# Mutations in a minibinder against a gammaproteobacterial sulfurtransferase

The target is a sulfurtransferase from Gammaproteobacteria.

Target sequence: MQNTSPMMTENLDLPEGYEDWNEQQALQTAEEEGIEMTDAHWEVVYFLRNHCKAKGASCSARHVIKALSDRFADRGGKRYLYRLFPHGPVYQACKIAGLPLPPSTTDLSFGSVH

Starting minibinder sequence: NRKIRRNLRVIPMIDRLIPRHQREAAGSTDQEYIAYKRGRIRIYRRIKANLIRQVPRDIAAAARQ

The two are predicted to dock like this:
């Protein structure tokens, strides 16, 4: 992975820690969050990882909220996502997905963002 | 020791997940879905084996502190 400033455009600016993630870490994080992973949880986690890979290091909480709401609208949108991630879909899903928490969030209320 | 406690709790979580996936696969005739579920089970078994190996090492390391 290149971290020099001349390289850019696509996956060269992956989110911090993106390539160090694996499903064991995801399960360990899910246990810490009180979440028993299901196929539905994995679907959200992999969607997020792919979305943030395409967006690169600039993946914001607003981009994440919008992407999730759009992708899962047919299953109930925010209500569905909150059922899967009770303490905050963006916060919990990003943690399990090994993605950095977006810098624009207030740290105390981030887990409640839909 | 919280890392150790977390890992000890992941093992029984995996033991609940595997039978659920087995039941879901057994209830389907979609061969791609069945293959997916079998793949998930293989991954979970590998993760469990990794944790079983790692926990005693972590306990021994913590005892040196």

All structures and effects on binding are computed predictions, and none has been tested experimentally.

## Arg9 to His and Arg16 to Glu

Introducing Arg9 to His and Arg16 to Glu into the starting binder, the initial incumbent, is predicted to lower binding sharply. Both positions lie in helix 1. His9 still packs against target Glu31, but a hydrogen bond replaces the salt bridge. Glu16 puts a negative charge beside target Glu36, the former salt-bridge partner of Arg16. Lost attraction and new repulsion probably both contribute.

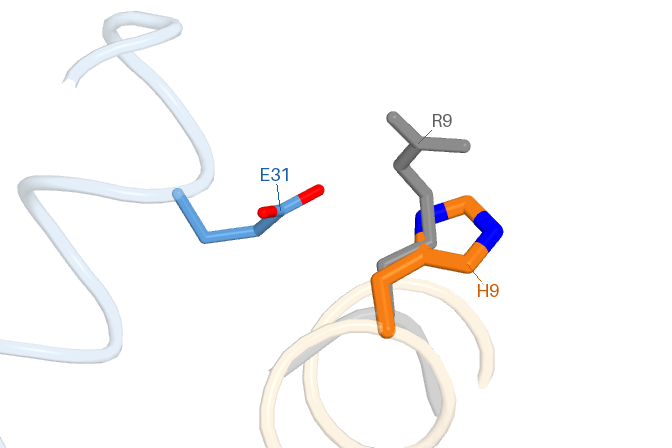
Arg9 to His beside target Glu31, with the old side chain in gray, the new one in orange and target residues in blue. These views use one predicted model apiece and draw its polar contacts as dashes; the text goes by what most predictions agree on, which may be fewer bonds.

## Arg9 to His and Met13 to Val

Arg9 to His with Met13 to Val has a large predicted effect: it lowers affinity. In the incumbent, Arg9 pairs with target Glu31, while Met13, a turn further along helix 1, lies against target Leu27 and Glu36. The candidate cannot be placed reliably, so its contacts are unknown. Mostly neutral histidine and short, branched valine may lack the charge and reach of the originals.

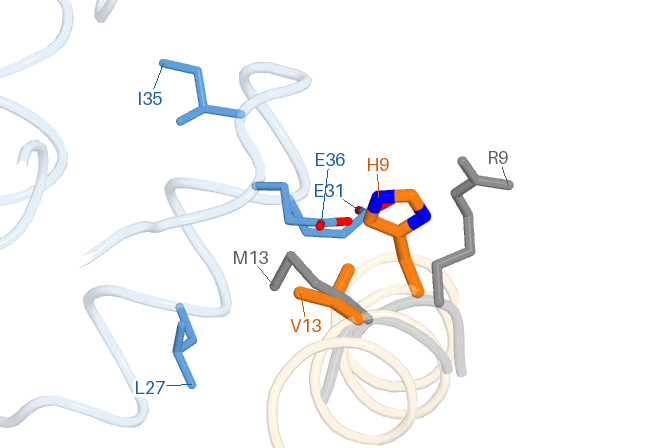
Met13 to Val and Arg9 to His, overlaid on the incumbent's pose, with target Leu27, Glu31, Ile35 and Glu36.

## His21 to Tyr and Ile47 to Tyr

When His21 to Tyr and Ile47 to Tyr enter the incumbent, modelled binding is greatly weakened. His21 in helix 1 only grazes target Asp39, whereas Ile47 in helix 2 nestles against target Glu23, Gln24 and Leu27. A bulky phenol may not fit there, although the candidate's uncertain placement leaves this unconfirmed.

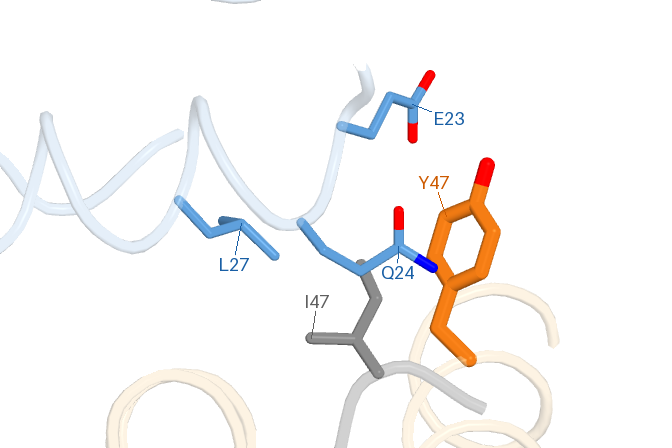
Ile47 to Tyr with target Glu23, Gln24 and Leu27.

## Met13 to Glu and Tyr33 to Phe

The candidate carrying Met13 to Glu and Tyr33 to Phe falls far below the incumbent in predicted binding. No dependable arrangement of the complex emerges. Glutamate would bring negative charge to where Met13 meets target Leu27 and Glu36, plausibly suiting neither. The other mutation removes a hydroxyl from a helix 2 residue at the fringe of target Asp39.

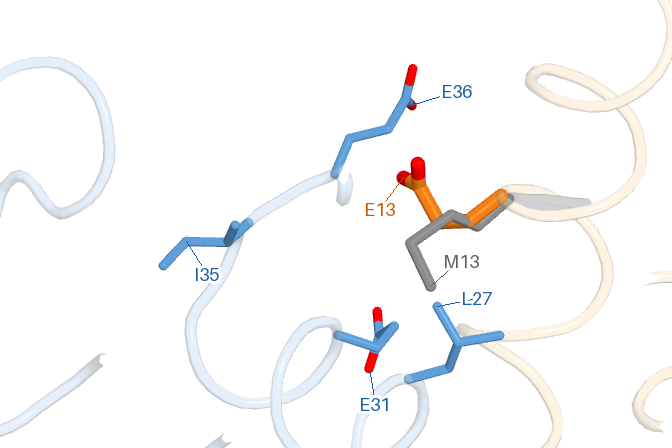
Met13 to Glu, overlaid on the incumbent's pose, with target Leu27, Glu31, Ile35 and Glu36.

## Ile14 to Phe and Arg16 to His

Introducing Ile14 to Phe and Arg16 to His is expected to lower binding greatly. In helix 1 of the incumbent, Ile14 rests on target Leu27 and Arg16 forms a salt bridge with target Glu36. The new contacts are unresolved, but phenylalanine may crowd the leucine, and histidine is a poor substitute for a long, positively charged side chain.

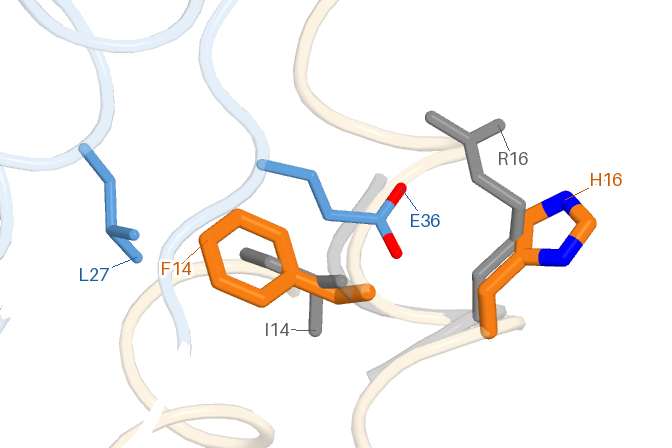
Ile14 to Phe and Arg16 to His, overlaid on the incumbent's pose, with target Leu27 and Glu36.

## Arg16 to Phe and Lys37 to Phe

Arg16 to Phe and Lys37 to Phe have this computed effect: affinity drops steeply. The original residues tie helices 1 and 2 to target Glu36 and Asp39, respectively, through salt bridges. Phenylalanine can supply neither, which may explain why the candidate finds no well-defined position on this acidic surface.

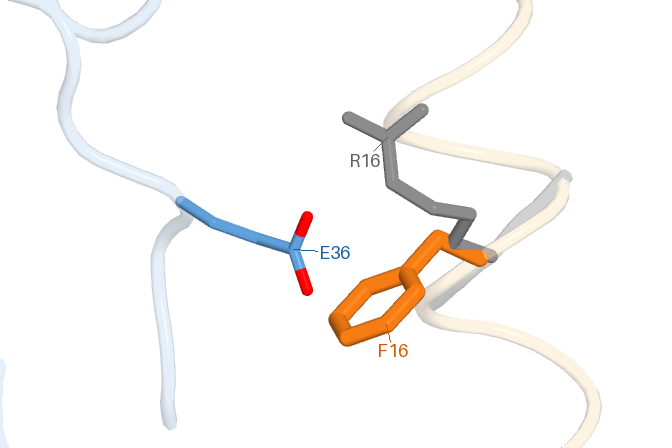
Arg16 to Phe, overlaid on the incumbent's pose, with target Glu36.

## Gln31 to Arg and Tyr33 to Val

When Gln31 to Arg and Tyr33 to Val are introduced into the binder's helix 2, predicted binding improves, and this candidate becomes the incumbent. Binder position 31 has no persistent target contact before or after, and Val33 gives up the tyrosine's faint contact with target Asp39. Elsewhere, binder His21 now packs against that aspartate and hydrogen bonds to it. The benefit may be indirect, through altered seating or added positive charge, and cannot be assigned to either mutation alone.

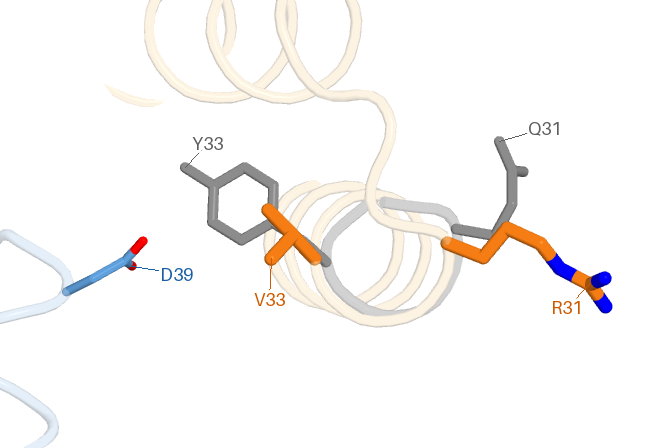
Tyr33 to Val and Gln31 to Arg with target Asp39.

## Met13 to Gln and Tyr36 to Phe

The candidate with Met13 to Gln and Tyr36 to Phe greatly underperforms the new incumbent in modelled binding. Met13 now lies against target Glu31 and Glu36; Gln13 keeps the latter contact and hydrogen bonds to the backbone of target Met37. In helix 2, Phe36 loses the tyrosine's packing against target Asp39, and binder His21 also stops packing there. These losses apparently outweigh the new hydrogen bond and a gained contact between binder Ile43 and target Glu23.

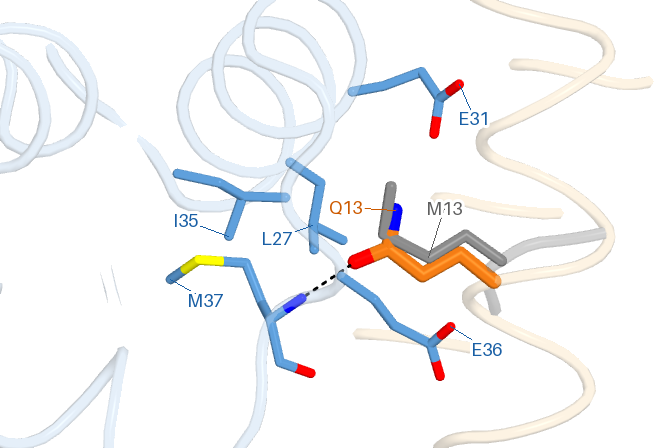
Met13 to Gln with target Leu27, Glu31, Ile35, Glu36 and Met37.

## Ile14 to Leu and Arg40 to Asn

Introducing Ile14 to Leu and Arg40 to Asn is predicted to reduce binding severely. The candidate's placement is uncertain. Leucine preserves hydrophobicity beside target Leu27 but changes shape. Short, neutral asparagine cannot reproduce the salt bridge from Arg40 in helix 2 to target Glu23, and may also forfeit its packing against target Trp42.

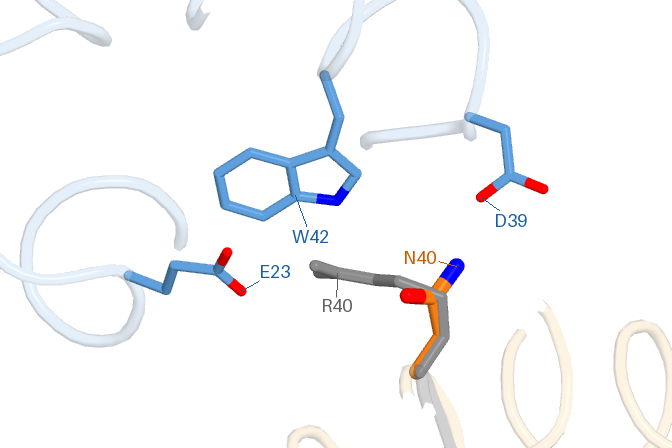
Arg40 to Asn, overlaid on the incumbent's pose, with target Glu23, Asp39 and Trp42.

## Met13 to Gln and Ile43 to Thr

Met13 to Gln with Ile43 to Thr has a clear modelled consequence: lower affinity. Gln13 trades packing against target Glu31 for a hydrogen bond, stays against target Glu36 and bonds to the backbone of target Met37. Thr43 in helix 2 packs against target Glu23, which isoleucine only brushes. These contacts do not explain the decline, though shielding polar groups from water may carry a cost.

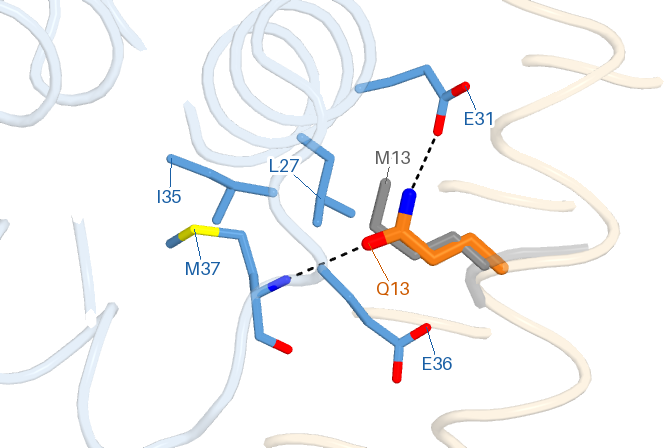
Met13 to Gln amid target Leu27, Glu31, Ile35, Glu36 and Met37.

## Arg16 to Met and Ile43 to Val

When Arg16 to Met and Ile43 to Val enter the incumbent, computed binding is much weaker. Met16 scarcely reaches target Glu36, and the salt bridge disappears. Val43 packs more definitely against target Glu23 than isoleucine does, and binder Met13 regains contact with target Leu27. The added packing seems unable to compensate for the lost charge pair.

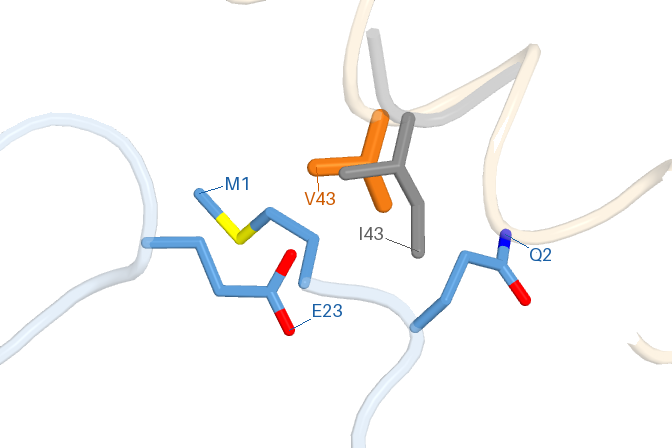
Ile43 to Val with target Met1, Gln2 and Glu23.

## Leu17 to Tyr and Arg40 to Lys

The candidate bearing Leu17 to Tyr and Arg40 to Lys trails the incumbent by a wide margin in predicted binding. In helix 1, Tyr17 exchanges packing against target Glu36 for packing and a backbone hydrogen bond with target Met37. Lys40 stays against target Trp42 and bonds to target Tyr46, but loses the salt bridge to target Glu23. Binder His21 also stops packing against target Asp39. Positive charge alone may be insufficient at position 40, although the tyrosine could share responsibility.

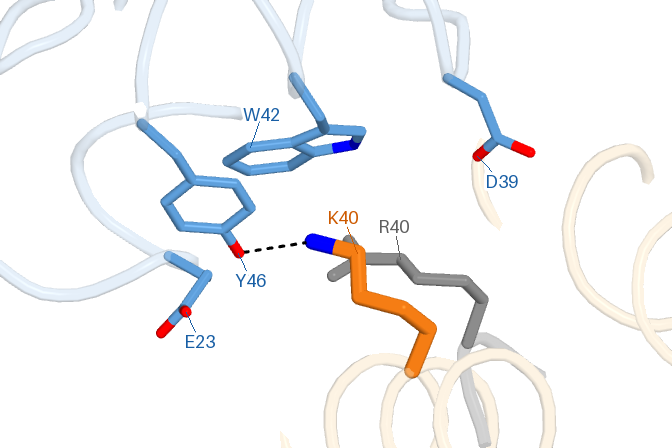
Arg40 to Lys with target Glu23, Asp39, Trp42 and Tyr46.

## Lys37 to Asn and Arg40 to Leu

Introducing Lys37 to Asn and Arg40 to Leu is expected to lower binding drastically. The mutations remove the charges through which helix 2 pairs with target Asp39 and Glu23, respectively. The complex cannot be modelled with confidence, consistent with these salt bridges helping to position the helix.

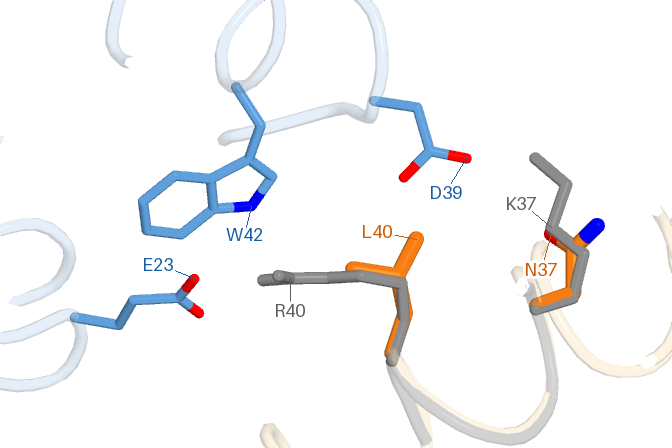
Arg40 to Leu and Lys37 to Asn, overlaid on the incumbent's pose, with target Glu23, Asp39 and Trp42.

## His21 to Leu and Gln54 to Ile

The predicted result of His21 to Leu and Gln54 to Ile is a loss of affinity. His21 packs against and hydrogen bonds to target Asp39, whereas leucine has no side-chain donor and only skims it. Ile54 in helix 2 gains marginal contact with target Gln24, and binder Met13 picks up target Leu27. Neither gain appears to replace the polar contact.

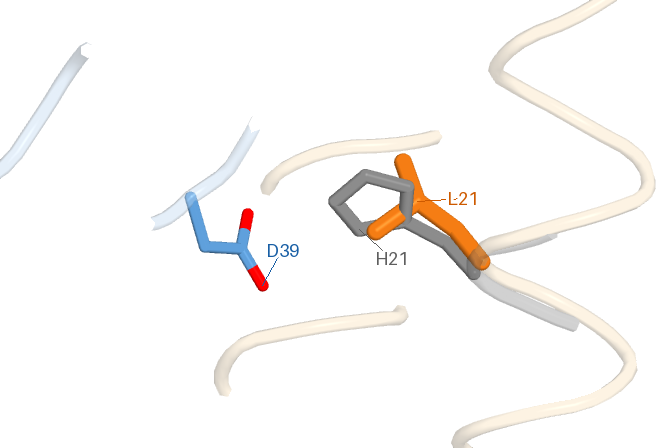
His21 to Leu with target Asp39.

## Tyr36 to Phe and Leu51 to Met

When Tyr36 to Phe and Leu51 to Met are introduced into helix 2, modelled binding weakens. Phe36 here retains packing against target Asp39, and the longer Met51 reaches target Gln28 as well as the leucine's partner, target Gln24. However, binder Asn50 loses its hydrogen bond to target Gln24. That loss or the missing tyrosine hydroxyl may contribute.

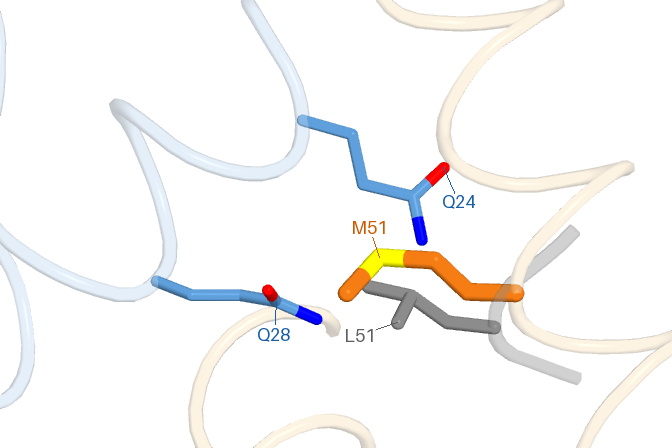
Leu51 to Met with target Gln24 and Gln28.

## Val10 to Thr and Arg20 to Gln

The candidate with Val10 to Thr and Arg20 to Gln underperforms the incumbent in computed binding. Val10 in helix 1 fits against target Leu27, Gln28 and Glu31; threonine, similar in size but polar, keeps only the glutamine contact. Gln20 loses the arginine's salt bridge to target Glu36, and binder Asn50 again releases target Gln24. Reduced nonpolar packing is one plausible cause among these.

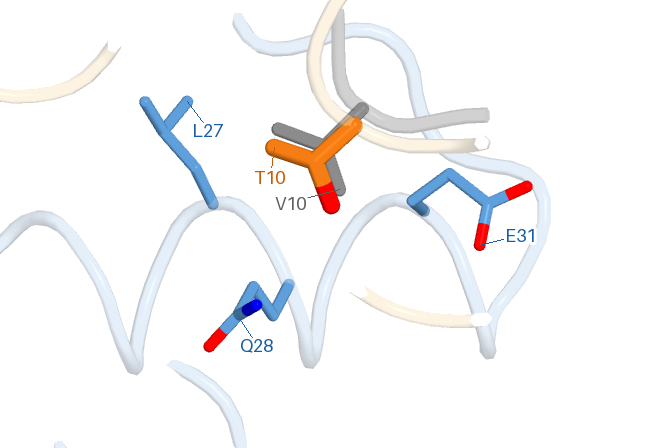
Val10 to Thr with target Leu27, Gln28 and Glu31.

## Lys37 to Arg and Ile47 to Ser

Introducing Lys37 to Arg and Ile47 to Ser is predicted to lower binding greatly. Arginine preserves the charge that pairs with target Asp39, but small, polar serine offers little of the surface that Ile47 presents to target Glu23, Gln24 and Leu27. Lost packing is a reasonable suspect, though the bound geometry is unresolved and the mutations are not separated.

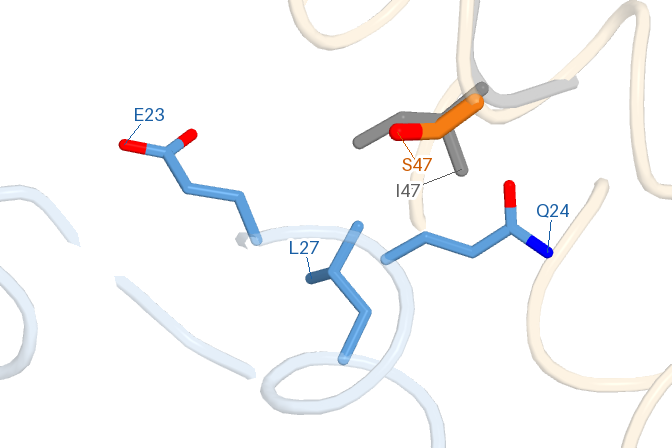
Ile47 to Ser with target Glu23, Gln24 and Leu27.

## Val10 to Lys and Met13 to His

Val10 to Lys and Met13 to His have a pronounced modelled effect: affinity falls far. The original nonpolar pair on helix 1 covers target Leu27, Gln28, Glu31 and Glu36. No trustworthy placement is found for the candidate. Despite the nearby acids, lysine may be too long for the valine's site, and histidine less adaptable than methionine.

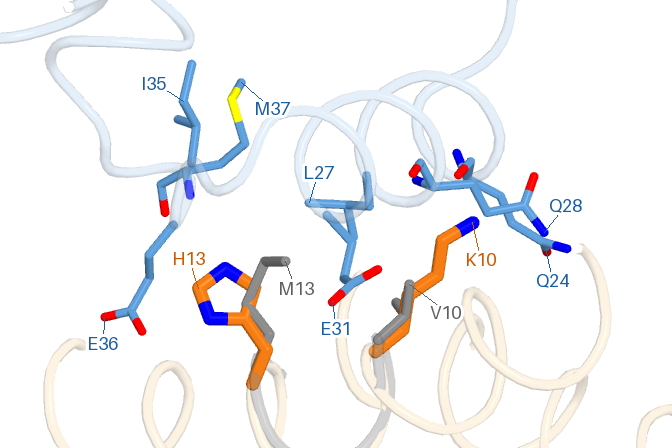
Val10 to Lys and Met13 to His, overlaid on the incumbent's pose, with target Gln24, Leu27, Gln28, Glu31, Ile35, Glu36 and Met37.

## Arg2 to Tyr and Leu17 to Gln

When Arg2 to Tyr and Leu17 to Gln enter the incumbent, predicted binding improves, and both mutations are kept. Arg2 has no lasting target contact, whereas Tyr2 packs against target Glu32 from the start of helix 1. Gln17 replaces the leucine's packing against target Glu36 with a hydrogen bond, an amide being a natural partner for a carboxylate. Together these gains appear to outweigh the loss of binder Arg20's salt bridge to the same glutamate.

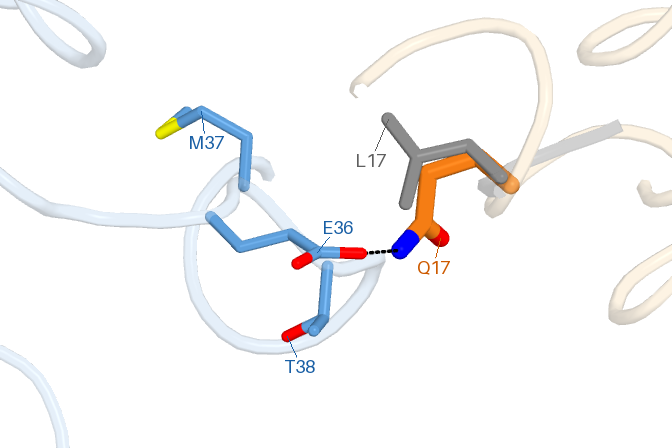
Leu17 to Gln with target Glu36, Met37 and Thr38.

## The final design and the target's preferences

The best design carries Arg2 to Tyr, Leu17 to Gln, Gln31 to Arg and Tyr33 to Val. It is predicted to bind far better than the starting design, and its interface is modelled with confidence.

Final sequence: NYKIRRNLRVIPMIDRQIPRHQREAAGSTDREVIAYKRGRIRIYRRIKANLIRQVPRDIAAAARQ

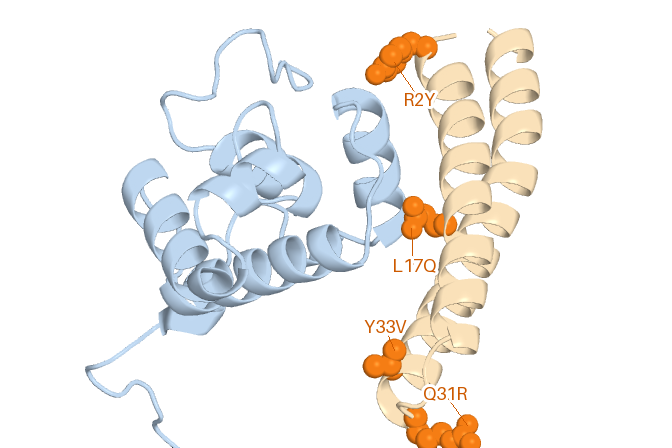
The final complex, with the target in pale blue, the binder in pale orange and side chains that differ from the start as orange spheres.

The predictions favor nonpolar packing around target Leu27, bordered by positive charges and hydrogen-bond donors for the surrounding acids. Because mutations come in pairs, individual preferences remain inferences. Binder Val10, Ile14 and Ile47 supply compact aliphatic surfaces, with flexible Met13 alongside. Binder Tyr44, never varied, also covers target Leu27 and hydrogen bonds to target Trp42.

Around this center, the models favor binder Arg16, Lys37 and Arg40 for salt bridges to target Glu36, Asp39 and Glu23, respectively. Binder Gln17 and His21 add hydrogen bonds to target Glu36 and Asp39, while binder Tyr2 and Tyr36 lie against target Glu32 and Asp39.

Not every salt bridge seems essential, since the final design lacks those of binder Arg9 and Arg20. The predictions nevertheless disfavor candidates that remove positive charge at binder positions 16, 37 or 40, put polar residues at 10 or 13, or greatly change side-chain size at 47. Even conservative exchanges at 14, 36 and 40 warrant caution, as each appears only in candidates predicted to bind less well.